# Mutations in a minibinder against a bacterial DUF5318 domain-containing protein

The target was a bacterial DUF5318 domain-containing protein.

Target sequence: MAVPRRLGVRGSVVRGEPGRAHRSSGSAPLAEPEDVADPALPRSVVDFALQRKSALHTFFNGGALSSEFCDADTYLLRAAKFHGELTAHPCPVCRDLGFVTVTYVYGDELGPYSGRVRQSQELGAMASQFGRFKVYVVEVCQRCHWNYLTKSYVLGDGVPRRALPAARDLMEL

Starting binder sequence: QSFFIRMLFEIIRRLYRLMRELKRRIESSGGGANIARLIRLQKKVQNLFFKFLNILYEELEEEEEEEQ

In silico complex, binder last:
């Protein structure tokens, strides 16, 4: 089938093609492939360092209660305890040395494994298995419960894949 | 996937998008009096984001256990 691109309608109107996006149906199409030189090298990095610094200034200057920032919930504290990776720095609030990062993975290709916590050493193998997934890195203080999303980024080899099937379906293979 | 799990995926996407919008507003605010309000709001959105990520984790963990 020829490319359904229309030329010169309003000079740059590649977006003037009506209805093309609205008539997706059935199985969702795979994402567009990307050229990725190193699947394990973070791309699309979002860095929350400025917001983190502003949050600490707000907290220490009396603009917020400790309950507004030191509020890690029970699930996050469990993730920190069992899967946390020790940081090189103490907690920015209470200076405790039990200051860890927790690494979440998320993405359509991960299927039932989206939202799971991984060790950072597992990410390289995952980057070779999946075309695209998000990584969210949150710091957690196990003593005062300060927690903050420090960054997010994308890994993967750029080759789109269908979502992983449920474990039951895998046993049938 | 259950409807509830699909709903969790959508909620998580929307919360992250809002977090990114608040990041952009904080960065463009120039340090005015409004920044503390935006920072507190972004932290609340961040809390919800991780809360729903953890709910998704629990739902997927339960589904896996039921298969065994």
């Amino acid at each position: 089938m020829a490319v359904p691109r229309r030329l010169g309608v309003r000079g740059s109107v590649v977006r003037g093609e009506p209805g093309r996006a609205h008539r997706s149906s059935g199985s969702a199409p795979l994402a567009e492939p990307e050229d990725v030189a190193d699947p394990a090298l973070p791309r699309s990095v979002v860095d929350f360092a400025l917001q983190r610094k502003s949050a600490l200034h707000t907290f220490f200057n009396g603009g917020a209660l400790s309950s507004e920032f030191c509020d890690a919930d029970t699930y996050l504290l469990r993730a920190a305890k069992f899967h946390g990776e020790l940081t090189a720095h103490p907690c920015p609030v209470c200076r405790d040395l039990g200051f860890v990062t927790v690494t979440y993975v998320y993405g359509d290709e991960l299927g039932p494994y989206s939202g799971r916590v991984r060790q950072s050493q597992e990410l390289g193998a995952m980057a070779s298995q999946f075309g695209r997934f998000k990584v969210y890195v949150v710091e957690v203080c196990q003593r005062c419960h300060w927690n903050y999303l420090t960054k997010s980024y994308v890994l993967g080899d750029g080759v789109p894949r269908r979502a992983l099937p449920a474990a039951r379906d895998l046993m049938e293979l | 996937q259950s409807f509830f799990i699909r709903m969790l995926f959508e909620i998580i996407r929307r919360l992250y998008r809002l977090m990114r919008e608040l990041k952009r507003r904080i960065e463009s605010s120039g340090g005015g009096a409004n920044i503390a309000r935006l920072i507190r709001l972004q932290k609340k959105v961040q809390n919800l984001f991780f809360k729903f990520l953890n709910i998704l984790y629990e739902e997927l963990e339960e589904e896996e256990e039921e298969e065994q």

All structures and binding outcomes were predicted from modeled complexes, and none was measured.

## Trial 1: K23V, F49V

Binder K23, in helix 1, lay against target V46, F48 and Q51 and hydrogen-bonded to the D47 backbone. Binder F49, in helix 2, rested on target Y136. With K23V and F49V applied, predicted binding was greatly reduced, and the starting design remained the current lead.

V23 reached only target F48 and Q51, and V49 made no stable contact. Valine is short and poorly suited to helices, so lost aromatic packing at position 49 or weakened helices may have contributed.

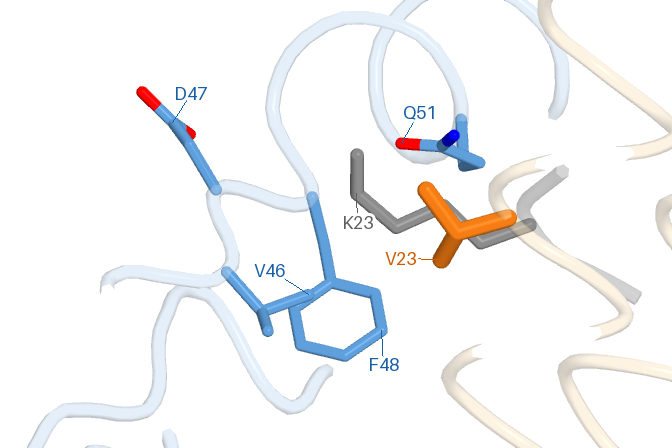
K23V beside target V46, D47, F48 and Q51, with the old side chain gray, the new one orange and target residues blue. These views use one predicted model apiece and draw its polar contacts as dashes; the text follows the consensus of the predictions, so the two can differ.

## Trial 2: I39L, Y57A

In binder helix 2, I39 contacted target Q51, S54, A55 and F69, and Y57 leaned on target R116. In the I39L/Y57A variant, the binder's modeled hold was stronger, and both mutations entered the current lead.

L39 kept the target helix contacts but left F69, while A57 sat against target G115. Binder K43 and N47 gained hydrogen bonds to the backbones of target N147 and D71, respectively. Both new residues favor helices, and alanine may have fitted the target loop more closely, but their effects were not separated.

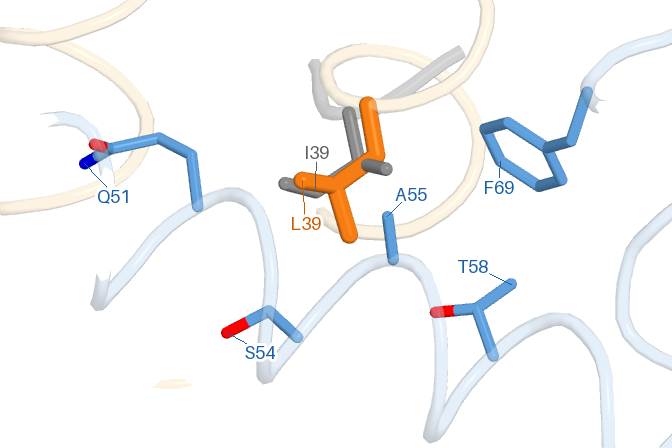
I39L beside target Q51, S54, A55, T58 and F69.

## Trial 3: K23A, K51I, A57L, E64K

Binder K23 contacted the target's V46–Q51 stretch, binder K51 touched target D73, and A57 touched G115. Binder E64 formed a salt bridge with target R116. Together, K23A, K51I, A57L and E64K gave a worse predicted binder and were dropped.

A23 lost target V46 and D47, I51 only grazed D73, and L57 shifted onto R116. K64 put a positive charge near that arginine, although binder E61 took over the salt bridge. Repulsion and added bulk at this loop were plausible causes.

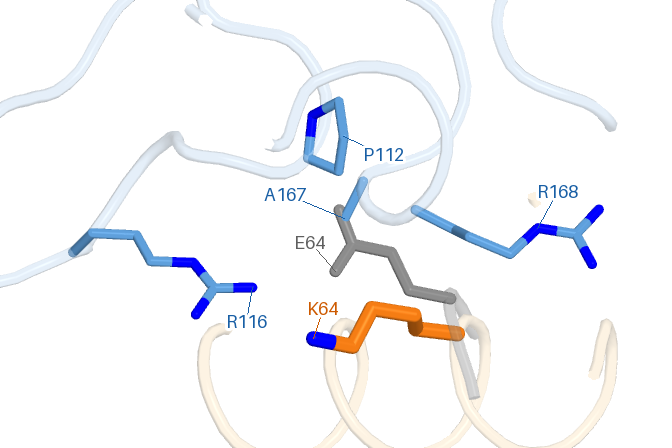
E64K beside target P112, R116, A167 and R168.

## Trial 4: I26Y, K43R, Q46L, E64S

Binder I26 touched target Q51, and E64 paired with R116. Binder K43 lay against target F69 and Y148, bridged to D71 and hydrogen-bonded to N147, while Q46 bonded to the L149 backbone. I26Y, K43R, Q46L and E64S seemed to hurt predicted binding severely and were discarded.

The binder could not be placed reliably, so its new contacts were unknown. Arginine's broader tip may not have fitted the lysine site, but this remained conjecture.

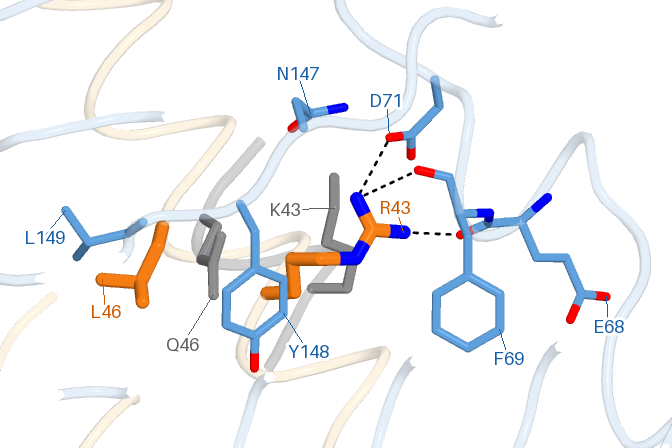
K43R and Q46L with target F69, D71, N147, Y148 and L149.

## Trial 5: A36H, K43Y, N47H, A57N

Binder A36 grazed target T58 and G63, K43 and N47 both engaged target D71, and A57 touched G115. With A36H, K43Y, N47H and A57N applied, computed binding fell sharply, leaving the current lead in place.

Binder Y43 and H47 still hydrogen-bonded to target D71, but the salt bridge was gone. H36 and N57 made only marginal contact. Neutral hydrogen bonds may have been a poor substitute for the charge pair.

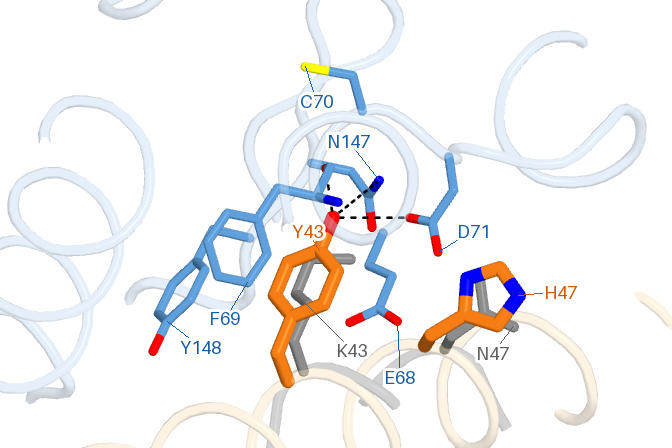
K43Y and N47H beside target E68, F69, D71, N147 and Y148.

## Trial 6: F50M, E58F

Binder F50 covered Y104, V138 and L149 on the target's strands, and binder E58 hydrogen-bonded to target Y75. In the F50M/E58F variant, the predicted hold was weaker, and neither mutation was kept.

M50 retained only target V138, and F58 found no lasting partner. Flexible methionine may have filled the hydrophobic patch poorly, or the lost bond to Y75 may have mattered.

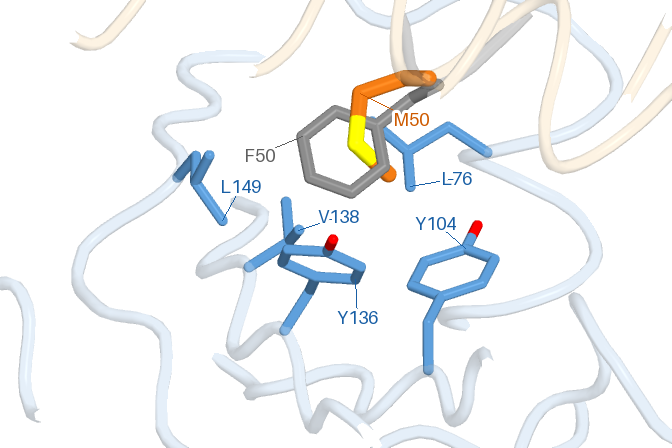
F50M beside target Y104, Y136, V138 and L149.

## Trial 7: E27R, E67A

Binder E27, in helix 1, hydrogen-bonded to target Q51, while E67, near the C-terminus, brushed target R168. E27R with E67A brought essentially no change in predicted binding, and the current lead stood.

R27 had no persistent contact, whereas A67 settled against target A167 and R168. Both positions were probably peripheral, where water readily replaces a lost polar partner.

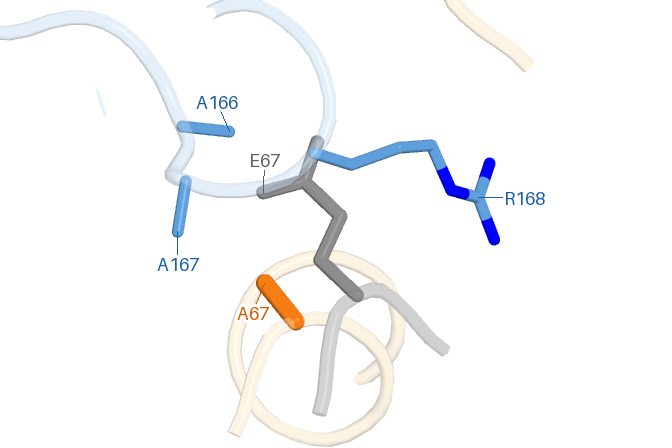
E67A beside target A166, A167 and R168.

## Trial 8: L39V, L56Q

Binder L39 lay on target Q51, S54 and A55, and binder L56 on target Y106 and S114. L39V and L56Q seemed to matter little for predicted binding and were not adopted.

V39 exchanged target Q51 for T58, and Q56 only skimmed its former partners. Binder F9 lost its backbone bond to target Y106, while F50 gained Y136. Small rearrangements apparently absorbed the changes.

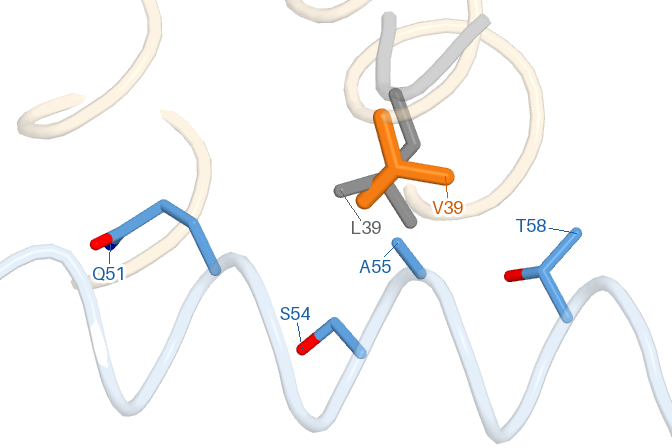
L39V beside target Q51, S54, A55 and T58.

## Trial 9: L39M, F50Y, L53R, E67D

Binder L39 faced the target helix at Q51–A55, and E67 grazed R168. Binder F50 and L53 shared target Y104, with L53 also touching Y106. With L39M, F50Y, L53R and E67D applied, binding was predicted to be much reduced, and the set was rejected.

The binder moved to another pose, with M39 on target Y104, Y106, G115 and Y136 and the other new residues disengaged. Burying a hydroxyl and a charge on the hydrophobic strands probably disfavored the original arrangement.

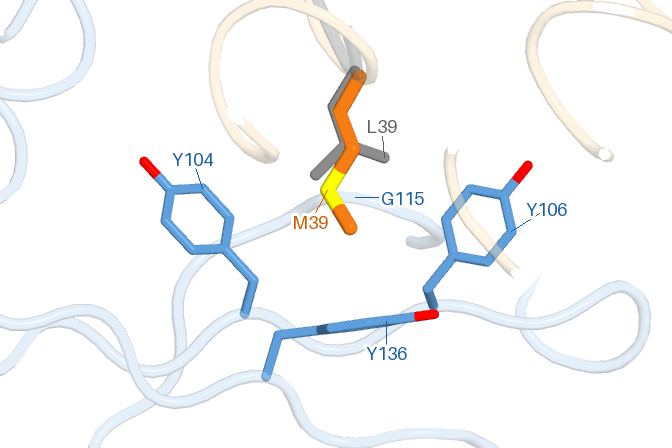
L39M with target Y104, Y106, G115 and Y136, the old binder overlaid on the new pose.

## Trial 10: M19Y, Q46N, N47D, E58S

Binder M19 touched target F48 and L149. Binder Q46, N47 and E58 hydrogen-bonded to the target's L149 backbone, D71 and Y75, respectively. In the M19Y/Q46N/N47D/E58S variant, the modeled hold was far weaker, so the current lead was retained.

The pose changed: binder Y19 bonded to target D108 and N46 to the G111 backbone, while binder D47 and S58 had little or no contact. Disturbing several polar contacts at once may have dislodged helix 2, but the contacts identified no single cause.

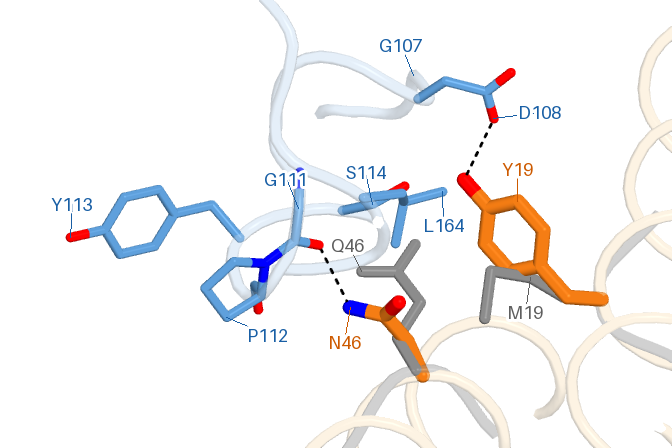
Q46N and M19Y with target D108, G111, P112 and L164, the old binder overlaid on the new pose.

## Trial 11: F9K, Y16D, Q42L, N54Y

In binder helix 1, F9 contacted target Y106 and S114, and Y16 contacted Y136 and S152. In helix 2, Q42 hydrogen-bonded to target Y148, and N54 bonded to Y104 and touched Y75. F9K, Y16D, Q42L and N54Y yielded a better predicted binder, which became the current lead.

Binder K9 formed a salt bridge with target D108, and D16 formed another with K134 while hydrogen-bonding to Y136. L42 nestled against target F48 and Q51, and Y54 lay on Y75. Complementary charges and added nonpolar packing plausibly outweighed the lost hydrogen bonds, though no mutation was tested alone.

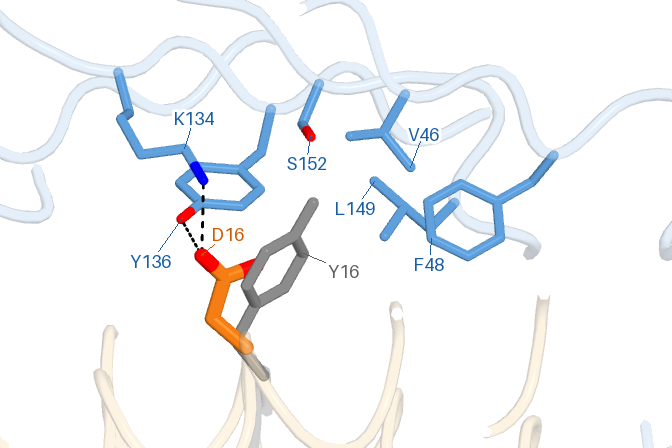
Y16D beside target K134, Y136, L149 and S152.

## Trial 12: M19F, L39M, Q46L, E61R

Binder M19 touched target F48 and L149, L39 spanned the target helix from Q51 to F59, Q46 engaged Y148 and L149, and E61 brushed R116. M19F, L39M, Q46L and E61R appeared neutral for predicted binding and were not carried forward.

F19 kept the same partners, M39 lost target T58 and F59, and R61 remained marginal. L46 touched target L149 without the backbone bond, suggesting that nonpolar contact sufficed here and that Q46L alone did not explain trial 4.

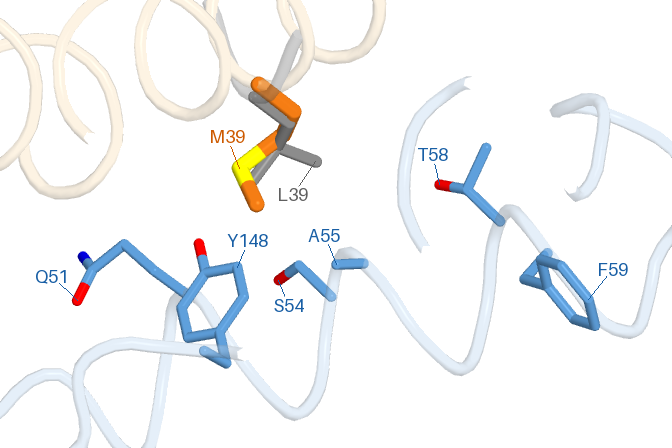
L39M beside target Q51, S54, A55, T58 and F59.

## Trial 13: Q1D, R40K, A57S, E67N

Binder Q1 had no regular partner, R40 touched target F59 and bridged to E68, A57 touched G115, and E67 grazed A166. With Q1D, R40K, A57S and E67N applied, predicted binding was roughly maintained, and the current lead was unchanged.

Binder K40 preserved the salt bridge and bonded to the target G63 backbone, S57 stayed on G115, and the terminal mutations made only glancing contacts. Conserving charge at position 40 and small size at 57 probably preserved the fit.

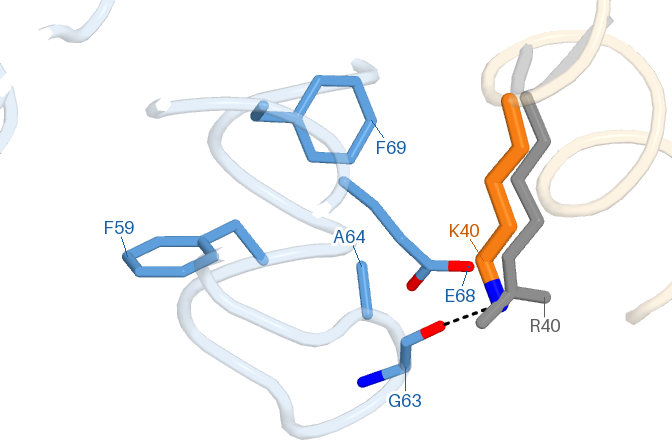
R40K beside target F59, G63, A64 and E68.

## Trial 14: K23R, A36G, E64Q, E67H

Binder K23 contacted target V46, D47, F48 and Q51, and A36 touched F59. Binder E64 touched target P112 and paired with R116, while E67 skimmed A166. In the K23R/A36G/E64Q/E67H variant, the computed hold was about the same, and the mutations were set aside.

R23 reproduced the lysine's contacts, while G36 and H67 made no stable ones. Q64 kept target P112 and gained A166 but lost the salt bridge, which therefore appeared dispensable.

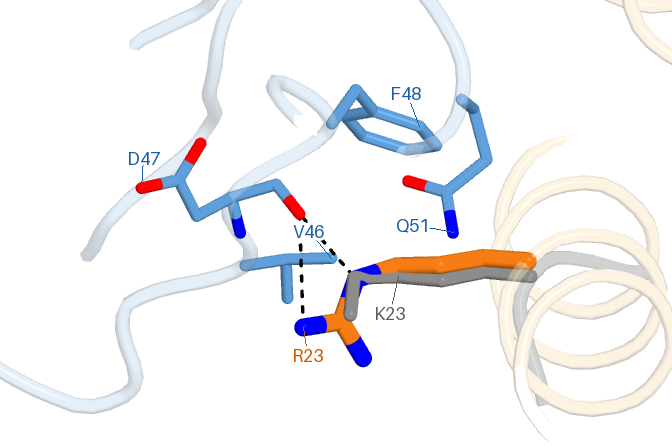
K23R beside target V46, D47, F48 and Q51.

## Trial 15: I12F, K43N, N47Y, F49W

Binder I12 and F49 rested on target Y106 and Y136, respectively, while K43 and N47 converged on target D71. I12F, K43N, N47Y and F49W produced a far worse predicted binder and were rejected.

In a different pose, binder F12 and W49 met target A167, N43 bonded to the P112 and S114 backbones, and Y47 was disengaged. Loss of the lysine anchor was a likely cause, possibly compounded by crowding from the larger rings.

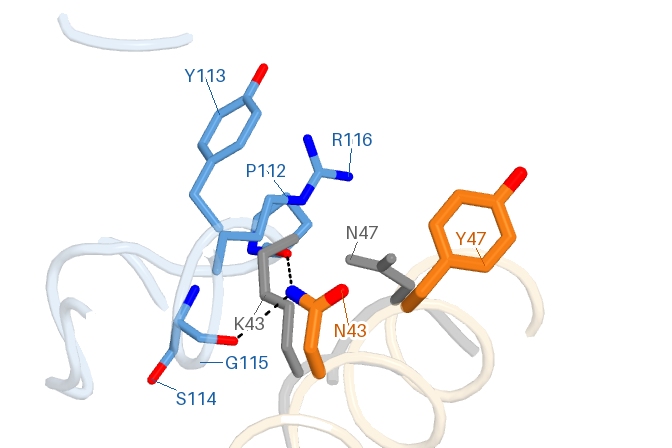
K43N and N47Y with target P112, S114, G115 and R116, the old binder overlaid on the new pose.

## Trial 16: E27A, L39A, N47D, L53I

Binder E27 and N47 hydrogen-bonded to target Q51 and D71, respectively. Binder L39 lay along the target helix, and L53 covered Y104 and Y106. E27A, L39A, N47D and L53I seemed not to affect predicted binding appreciably, and the current lead was kept.

A27 and A39 made only faint contacts, while I53 held both target tyrosines and added G115. Binder D47 sat near the like-charged target D71, perhaps offset by neighboring binder K43. The contacts did not explain why losing the leucine's packing cost so little.

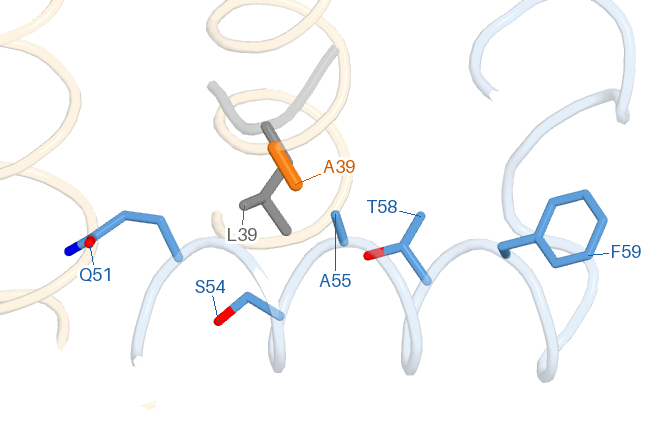
L39A beside target Q51, S54, A55, T58 and F59.

## Trial 17: K23A, R40K, F50I, E67N

Binder K23 engaged the target's V46–Q51 stretch, R40 paired with E68, and E67 brushed A166. Binder F50 contacted target Y75, Y104, Y136, V138 and L149. With K23A, R40K, F50I and E67N applied, modeled binding was largely maintained, and the current lead was not replaced.

A23 retained target F48 and Q51, K40 kept the salt bridge, and N67 touched A167 and R168. I50 held target Y104 and V138, while binder F49 picked up L149. An aliphatic residue apparently sufficed at position 50. The tolerance of K23A pointed toward F49V in trial 1, without proving it responsible.

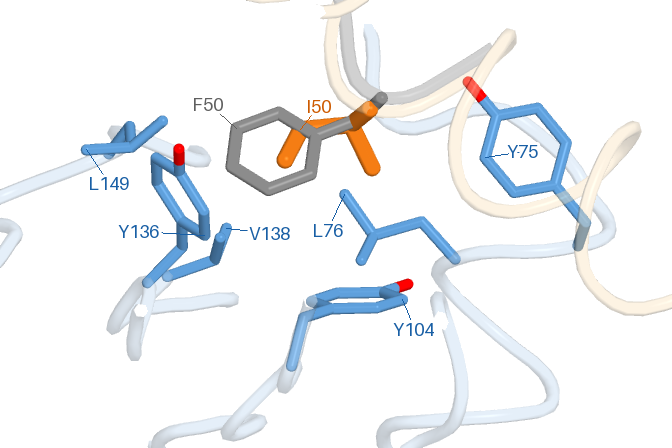
F50I beside target Y75, Y104, Y136, V138 and L149.

## Final design and target preferences

The best predicted binder came from trial 11 and differed from the start by F9K, Y16D, I39L, Q42L, N54Y and Y57A. Its interface was modeled with confidence.

Final binder sequence: QSFFIRMLKEIIRRLDRLMRELKRRIESSGGGANIARLLRLLKKVQNLFFKFLYILAEELEEEEEEEQ

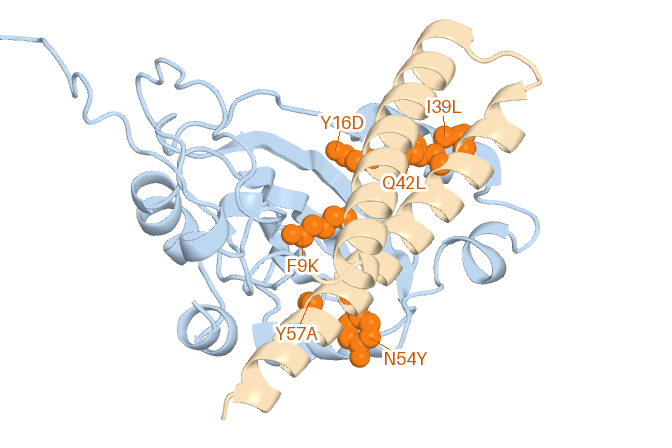
The final complex, with the target pale blue, the binder pale orange and side chains that differ from the start as orange spheres.

The predictions favored lysine at binder position 43, paired with target D71 beside F69, N147 and Y148. Every variant replacing it fared far worse, although each carried other mutations. They also favored hydrophobic cover of the target's strands: phenylalanine at binder position 49 on Y136, phenylalanine or isoleucine at 50 on Y104 and V138, and leucine or isoleucine at 53 on Y104 and Y106.

Around this core, the models preferred, as a group, binder K9 opposite target D108, D16 opposite K134, L42 on F48 and Y54 on Y75. Alanine or serine at binder position 57 suited target G115, and either arginine or lysine at 40 suited target E68. Binder positions 23, 27, 39 and 67 were comparatively permissive.

The predictions argued against replacing binder K43 or F49, putting polar or charged groups at 50 and 53, enlarging 57, removing E58 and placing lysine at 64 near target R116. Each caution was inferred from combined mutations.